Interviewer: The surface this nanobody covers is a mostly helical patch on a phosphopantetheine binding protein from Anaerobacterium chartisolvens, where exposed isoleucines and leucines lie beside a run of glutamates. Numbering is sequential along each chain, with no antibody scheme.

The target is: MEIDYVRTVIKQLILKKAECPEFKDDIDLFSTGLNLNSIQYIELVVEIETKFGIKFDNKDLLIDAFNNVGELVRYVFSKVELKHKQE

The starting binder is: QVQLQESGGGLEQPGGSLRLSCATSGVTGEILAMGWYRQAPGKQRELVATFLSFGGKDYADFVEGRFTISRDNAKNTVYLQMNGLRPEDTAVYYCHAILRGSGGYGYENYWGQGTQVTVSS

The two are predicted to dock like this:
């Protein structure tokens, strides 16, 4: 699974919650960028878990775990790669 | 079955205080978040405060430091302490919870019946 695919899926999930139609990977998830609230954030995380069959570590469920979309994408990609190695 | 039961609403004067409570029952899965929303006449329901189970609190800008969300883990109860009440805080306040879905994936939303808060003008 390629990181570009992971990015595309994550951006699609974000667009269902945020009103920003286009954004770069360095955009902040919260008030200075996509303006997600904590409820939208936890919903996004759980939707990502479902789409990729992965689980976030508990510490990364915190609202400030990721500085931008790019960090989130790389985190998810690393979890997907780890899942594939265990299979 | 999951149930959320609000209490503590009522009539107050400007500058007054109320404490809302939300008790949960029938929870067999992981609670991801709990919080409070409100809906004033003619307005859409809006987030007031939320508490993430793994840490963190979030407040709407209009709260302006007047409200505090907290929980009692021993009682599975979430509170909203409302100080400095204003007439514009008049609304029905709803308890909200997000639970992780069965099987460990997905999520489900649960809502209480609502409790009326009225602040006289």
């Amino acid at each position: 699974m390629e990181i570009d695919y992971v990015r595309t899926v994550i951006k699609q999930l974000i667009l269902k919650k945020a009103e920003c139609p286009e954004f770069k990977d360095d955009i902040d998830l919260f008030s200075t960028g996509l303006n997600l609230n904590s409820i939208q954030y936890i919903e996004l995380v759980v939707e990502i878990e479902t789409k990729f069959g992965i689980k976030f570590d508990n510490k990364d469920l915190l609202i400030d775990a990721f500085n931008n979309v790019g960090e989130l994408v790389r985190y998810v990609f690393s979890k997907v790669e780890l899942k594939h190695k265990q299979e | 079955q999951v149930q959320l039961q609000e209490s503590g609403g009522g009539l107050e004067q400007p500058g007054g205080s109320l404490r809302l409570s939300c008790a949960t029952s029938g929870v067999t899965g992981e609670i991801l978040a709990m919080g409070w929303y409100r809906q004033a006449p003619g307005k859409q329901r809006e987030l007031v405060a939320t508490f993430l189970s793994f840490g963190g609190k979030d407040y709407a800008d209009f709260v302006e430091g007047r409200f505090t969300i907290s929980r009692d883990n021993a009682k599975n109860t979430v509170y909203l302490q409302m100080n400095g009440l204003r007439p514009e805080d008049t609304a029905v306040y709803y308890c909200h919870a997000i639970l992780r879905g069965s099987g460990g994936y997905g999520y489900e939303n649960y809502w209480g019946q609502g409790t009326q808060v009225t602040v006289s003008s």

How do they meet?

Designer: Every structure and outcome here is computed from a modelled interface, not measured. The binder's CDR1 and CDR2 loops cover target S38, I39, I42, N58 and L61, while CDR3 runs along the target helix from I39 to T50 and on to K55.

Interviewer: The first trial changes the binder's R to G at position 100 and G to K at 104. Could that give it a tighter hold?

Designer: No, the predicted hold is looser, so the start remains the running best. In CDR3, R100 forms a salt bridge with target E49, and the G104 backbone hydrogen-bonds to target K55. The variant cannot be placed reliably. Losing the bridge or putting lysine beside lysine could each hurt.

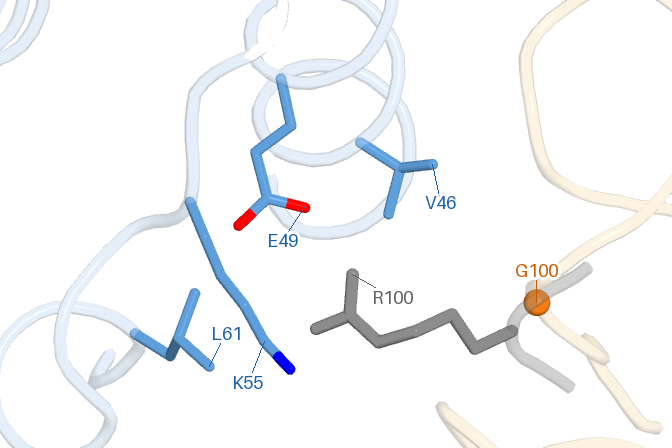
R to G at position 100, with the old side chain gray, the new residue orange, and target V46, E49, K55 and L61 blue. Dashes in these pictures mark polar contacts in a single prediction; the description keeps to bonds found in a majority of the models.

Interviewer: Will the target be bound less tightly after S to V at position 53 and N to H at 109?

Designer: No, more tightly by prediction, and this becomes the running best. In CDR2, V53 grazes target L61, where serine has no stable contact. In CDR3, H109 turns a glancing touch on target E43 into a hydrogen bond. Either gain may outweigh the loss of framework L47's packing on target N37 and binder D58's bond to the target S38 backbone.

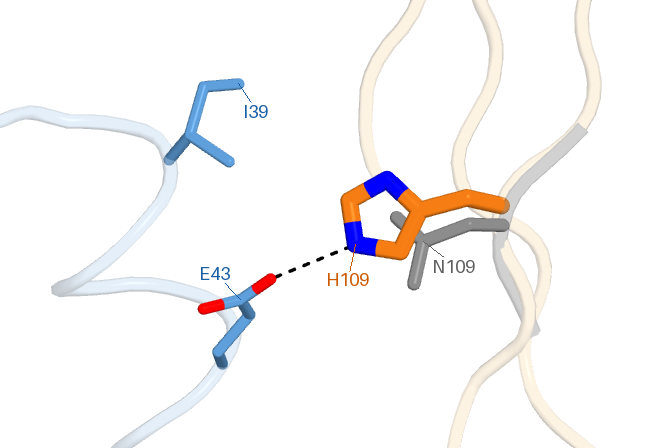
N to H at position 109, with target I39 and E43.

Interviewer: True or false: F to S at position 54 with Y to F at 105 strengthens binding.

Designer: False; predicted binding is essentially unchanged, and neither is kept. CDR2 position 54 shifts from target N58 and L61 to L61 and L62. In CDR3, Y105 lies against target E49, T50, G53 and K55 and hydrogen-bonds to the G53 backbone, whereas F105 makes no lasting contact. Binder L47 and T50 gain contacts, but the tie is not well explained.

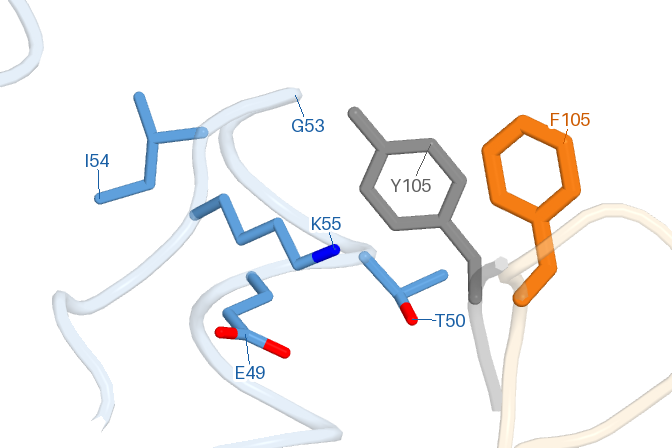
Y to F at position 105, with target E49, T50, G53 and K55.

Interviewer: Would F to N at position 54 with R to D at 100 make a stronger or a weaker candidate?

Designer: Much weaker, the prediction suggests. N54 bonds to the target N58 backbone and trades L61 for L62. D100 loses the salt bridge and only skims target K55. Bringing a negative charge toward target E49 is a plausible cost.

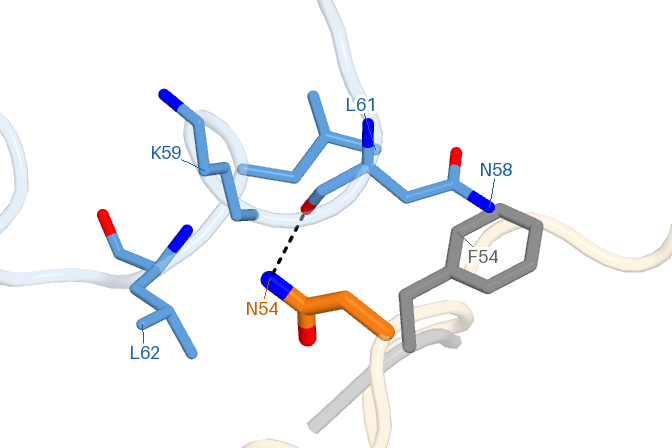
F to N at position 54, with target N58, L61 and L62.

Interviewer: Could D to Y at position 58 and G to Q at 106 tighten the hold?

Designer: No, the computed hold is far looser. D58 in CDR2 hydrogen-bonds to target S38, and the G106 backbone in CDR3 to target T50. No dependable pose emerges for the variant, perhaps because these close approaches leave little room for larger side chains.

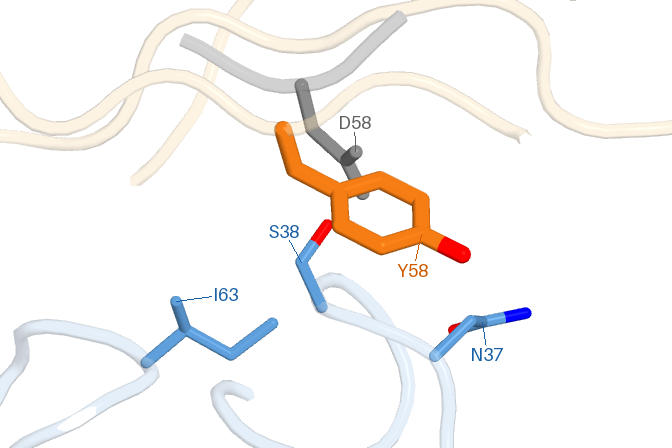
D to Y at position 58, with target N37, S38 and I63.

Interviewer: Will binding be less tight after F to E at position 54 and H to N at 109?

Designer: Yes, it is predicted to be less tight. E54 rests on target N58 and L62 but leaves L61, and N109 gives up the hydrogen bond to target E43. That fits a useful role for H109, though the paired substitution prevents a clean verdict.

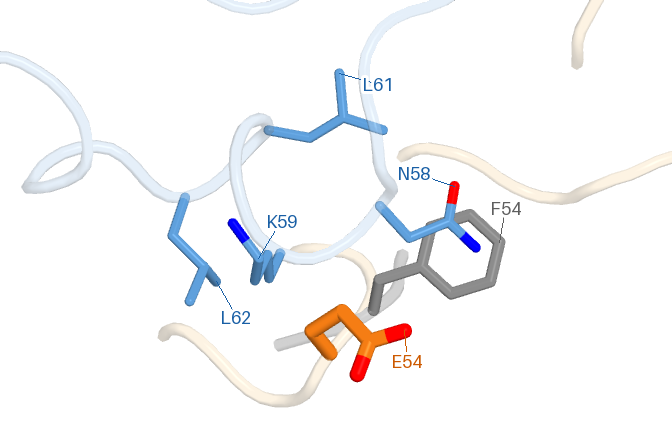
F to E at position 54, with target N58, K59, L61 and L62.

Interviewer: True or false: F to T at position 54 with G to F at 104 strengthens binding.

Designer: False; modelled binding gets weaker. T54 sits on target L61 and L62, away from N58. F104 leans on target K55, but the backbone hydrogen bond is gone. Glycine may allow a loop shape that a bulky residue cannot easily adopt.

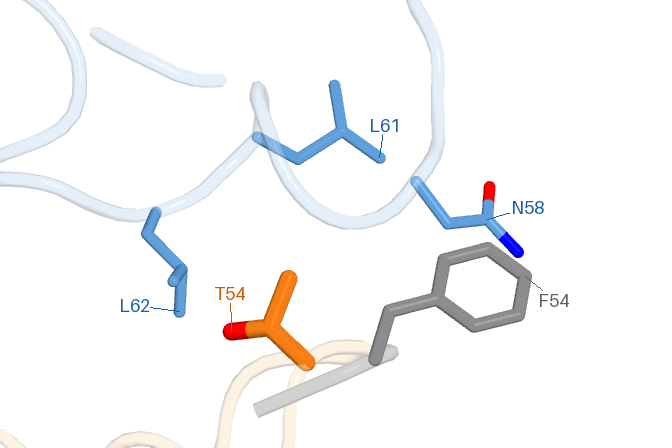
F to T at position 54, with target N58, L61 and L62.

Interviewer: Would Y to A at position 105 with Y to W at 107 be stronger or weaker?

Designer: Far weaker, by prediction, with no trustworthy pose. Y107 in CDR3 lies along target E43, V46 and E47 and hydrogen-bonds to E47. Tryptophan is larger and lacks that hydroxyl, while alanine removes the ring at 105, so both footholds may suffer.

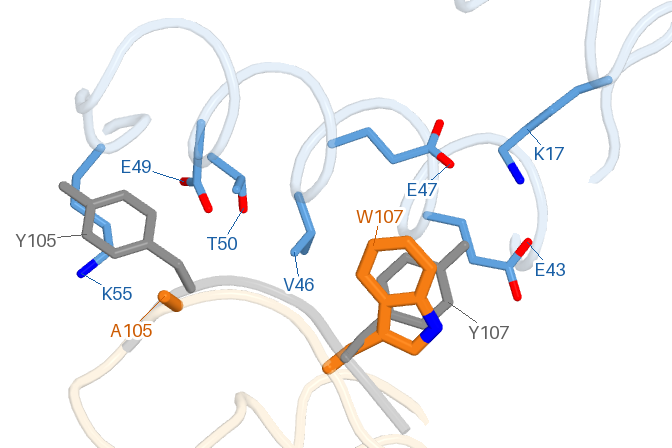
Y to W at position 107 and Y to A at 105, with target E43, V46, E47, E49, T50 and K55.

Interviewer: Could F to K at position 54 and Y to S at 107 give a tighter hold?

Designer: No, a looser one is expected. K54 still reaches target N58 and L61, but S107 merely brushes target V46 and loses the E47 bond. Serine's hydroxyl probably cannot do the job without the ring's reach and surface.

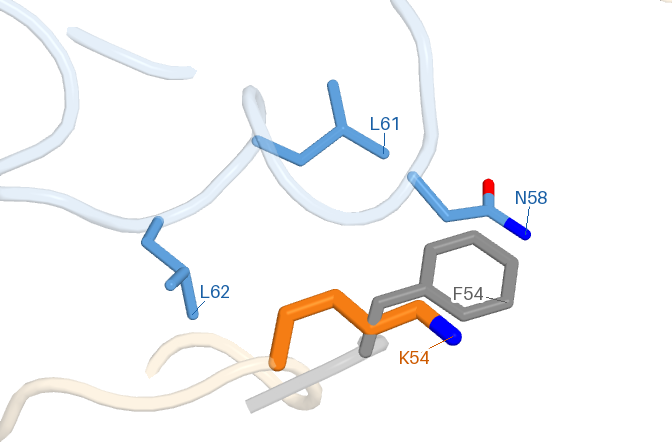
F to K at position 54, with target N58, L61 and L62.

Interviewer: Will the target be held less tightly after F to H at position 54 and L to I at 99?

Designer: No, more tightly in the prediction, and both join the running best. H54 keeps a ring against target N58 and L61 and adds a hydrogen bond to N58, which suits a partly polar, partly greasy spot. CDR3 position 99 has no stable contact either way, though it could influence loop shape.

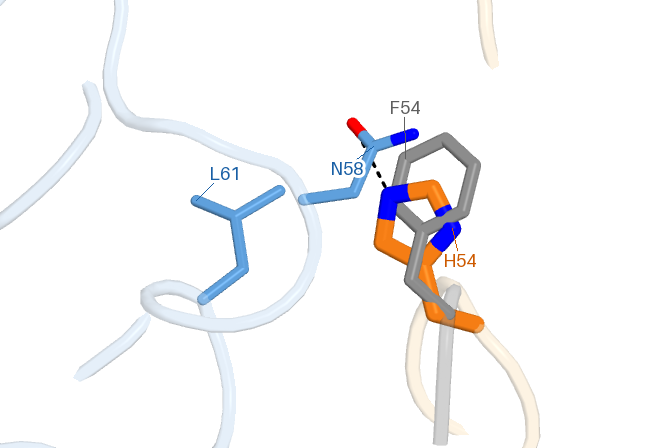
F to H at position 54, with target N58 and L61.

Interviewer: True or false: V to R at position 53 with Y to I at 105 improves binding.

Designer: False; predicted binding gets much weaker. R53 exchanges packing on target L61 for a hydrogen bond to target N58. I105 only grazes target T50, suggesting that a branched side chain cannot span the helix end as tyrosine does.

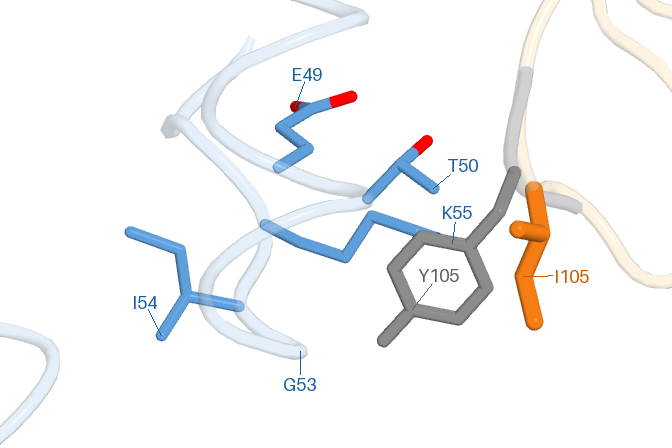
Y to I at position 105, with target E49, T50, G53 and K55.

Interviewer: Is L to S at position 52 with Y to N at 107 a stronger or a weaker candidate?

Designer: Far weaker as modelled, and its placement is uncertain. In the running best, L52 in CDR2 rests on target S38 and Y107 on the acidic helix. Smaller polar residues probably supply too little packing surface.

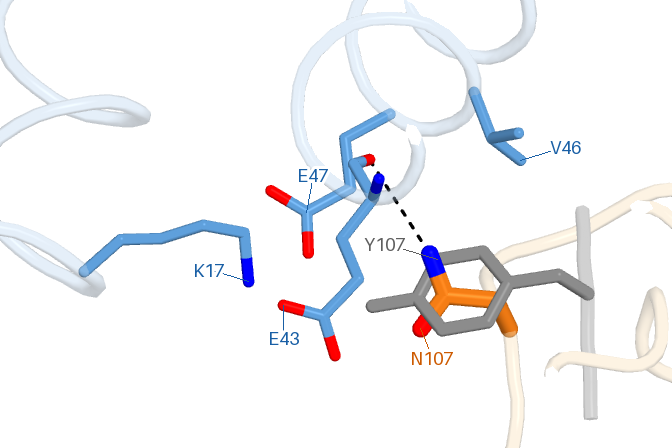
Y to N at position 107, with target E43, V46 and E47.

Interviewer: Could L to V at position 52 and Y to H at 105 tighten the grip?

Designer: No, the predicted grip loosens. V52 keeps the contact with target S38, but H105 hardly reaches target T50 and loses the bond to G53. The smaller, more polar ring seems a poor stand-in for tyrosine.

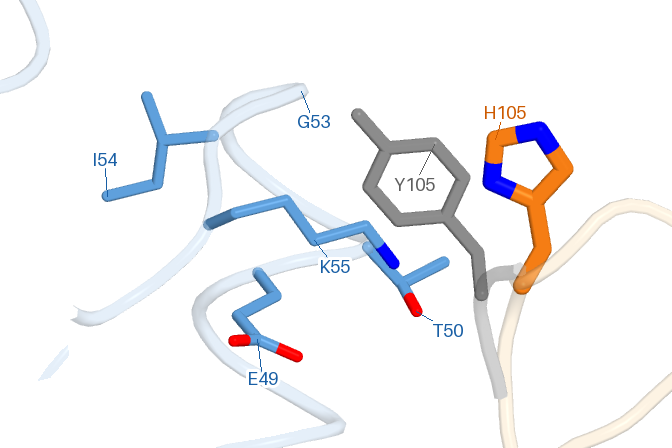
Y to H at position 105, with target E49, T50, G53 and K55.

Interviewer: Will binding be less tight after I to L at position 98 and G to S at 103?

Designer: No, it is computed to be tighter, making this the running best. Both sit in CDR3. Position 98 moves from target I39 to I42, while binder T50 picks up I39 and binder L52 picks up I42. S103, like the glycine, makes no lasting contact. Better cover of these isoleucines is a likely reason, although neither substitution is tested alone.

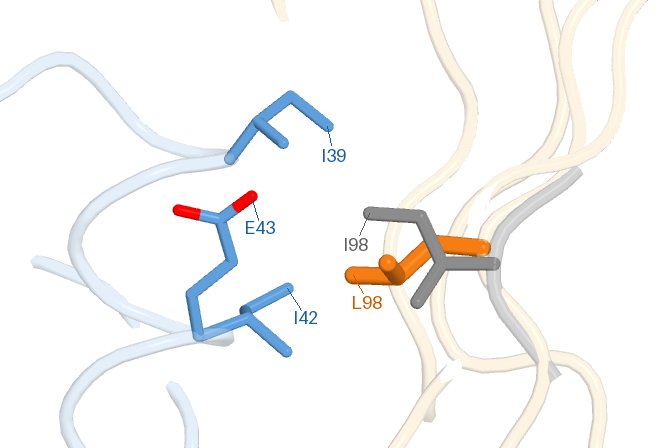
I to L at position 98, with target I39, I42 and E43.

Interviewer: True or false: L to D at position 32 with Y to E at 105 strengthens binding.

Designer: False; expected binding falls sharply. D32 in CDR1 still meets target I42, but puts a charge on a hydrophobic surface. E105 retains only target T50 and may be repelled by E49. Binder L52, V53 and H54 also lose interactions.

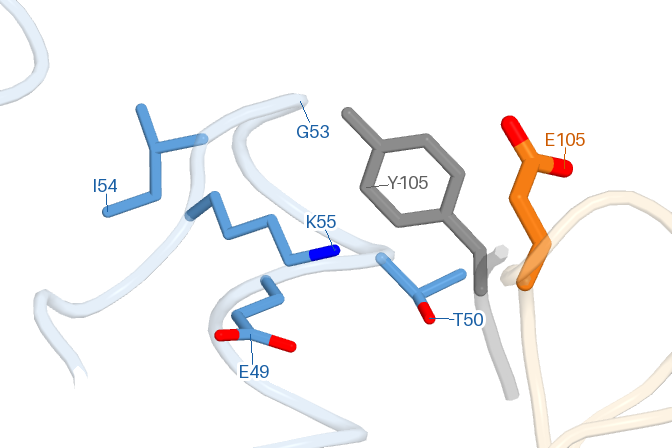
Y to E at position 105, with target E49, T50, G53 and K55.

Interviewer: Would T to I at binder position 50 with Y to S at 105 be stronger or weaker?

Designer: Much weaker, it seems from the prediction. I50 in CDR2 touches target I39 as threonine does, but S105 keeps only target T50. Binder L52 leaves I42, V53 leaves L61 and H54 loses its hydrogen bond, hinting at a wider shift in the fit.

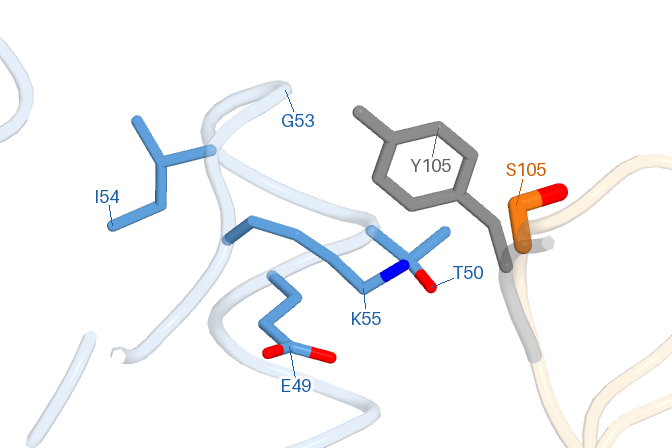
Y to S at position 105, with target E49, T50, G53 and K55.

Interviewer: Could R to H at position 100 and Y to K at 107 give a tighter hold?

Designer: No, the modelled hold is far looser, with no reliable pose. Histidine, shorter and mostly neutral, is unlikely to keep the bridge to target E49. Lysine complements the nearby glutamates in charge, but has no ring to lay over target V46.

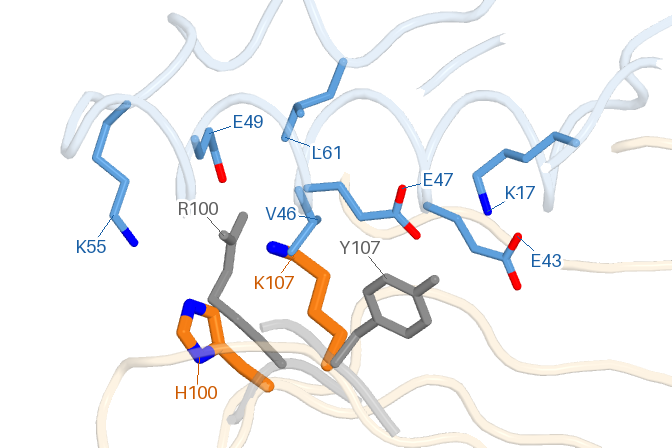
Y to K at position 107 and R to H at 100, laid onto the earlier design's pose, with target E43, V46, E47, E49 and K55.

Interviewer: Will the target be bound less tightly after H to F at position 54 and S to P at 102?

Designer: No, about equally tightly by prediction, so the running best stands. F54 keeps the packing on target N58 and L61 without the hydrogen bond, and CDR3 position 102 has no stable contact either way. That bond may be worth little, or proline may compensate.

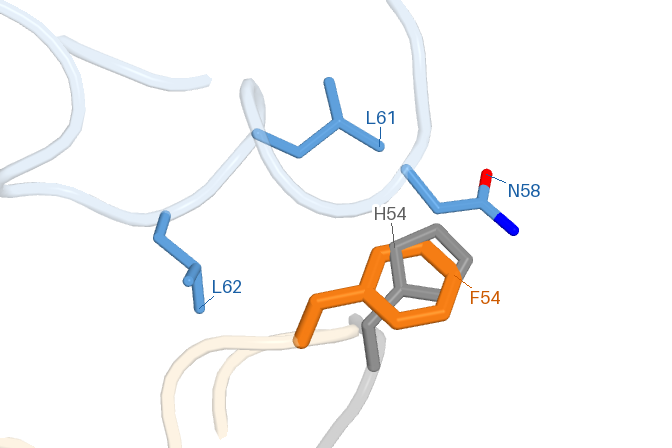
H to F at position 54, with target N58, L61 and L62.

Interviewer: True or false: A to I at position 33 with H to Q at 109 strengthens binding.

Designer: False; predicted binding gets far weaker. In CDR1, A33 just skims target I39, whereas I33 presses on I39 and I42, and Q109 keeps the bond to target E43. Yet binder V53, H54 and D58 all lose interactions. The extra bulk may push CDR2 out of place.

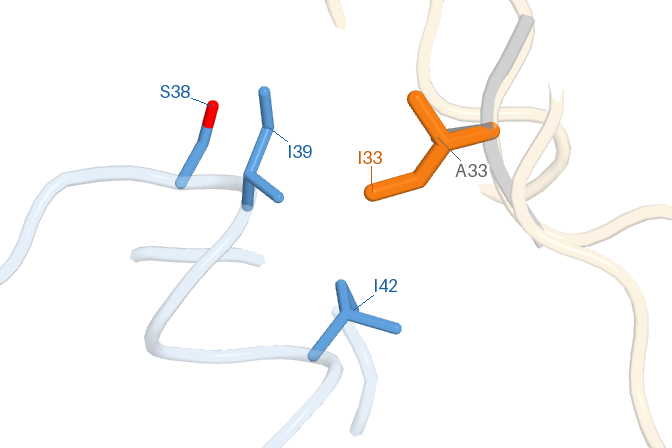
A to I at position 33, with target S38, I39 and I42.

Interviewer: Which design is best overall?

Designer: The one carrying S to V at position 53, F to H at 54, I to L at 98, L to I at 99, G to S at 103 and N to H at 109. It is predicted to bind far better than the start, with a confidently modelled interface.

Its sequence is: QVQLQESGGGLEQPGGSLRLSCATSGVTGEILAMGWYRQAPGKQRELVATFLVHGGKDYADFVEGRFTISRDNAKNTVYLQMNGLRPEDTAVYYCHALIRGSSGYGYEHYWGQGTQVTVSS

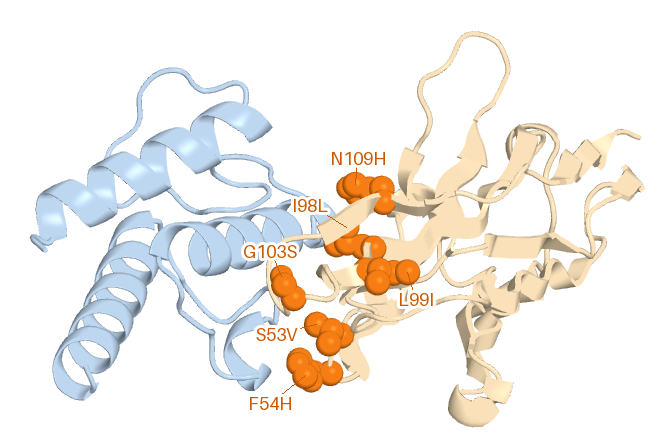
The final complex, with the target pale blue, the binder pale orange and the side chains that differ from the start as orange spheres.

Interviewer: What does this target want from a binder?

Designer: The substitutions come in pairs, so individual preferences are inferences. Along the acidic helix, the predictions favor binder tyrosines at 105 and 107, arginine at 100 for target E49, histidine at 109 for target E43, and glycines at 104 and 106 for backbone hydrogen bonds.

Across the hydrophobic patch, they favor binder leucines at 32, 52 and 98 around target I42, threonine at 50 on I39 and valine at 53 on L61. At its edges, aspartate at 58 suits target S38, and histidine or phenylalanine at 54 suits target N58 and L61.

They disfavor acidic residues at binder positions 32, 100 and 105, added bulk at 33, 58, 104 and 106, and replacing either tyrosine, where only the variant with phenylalanine at 105 holds level.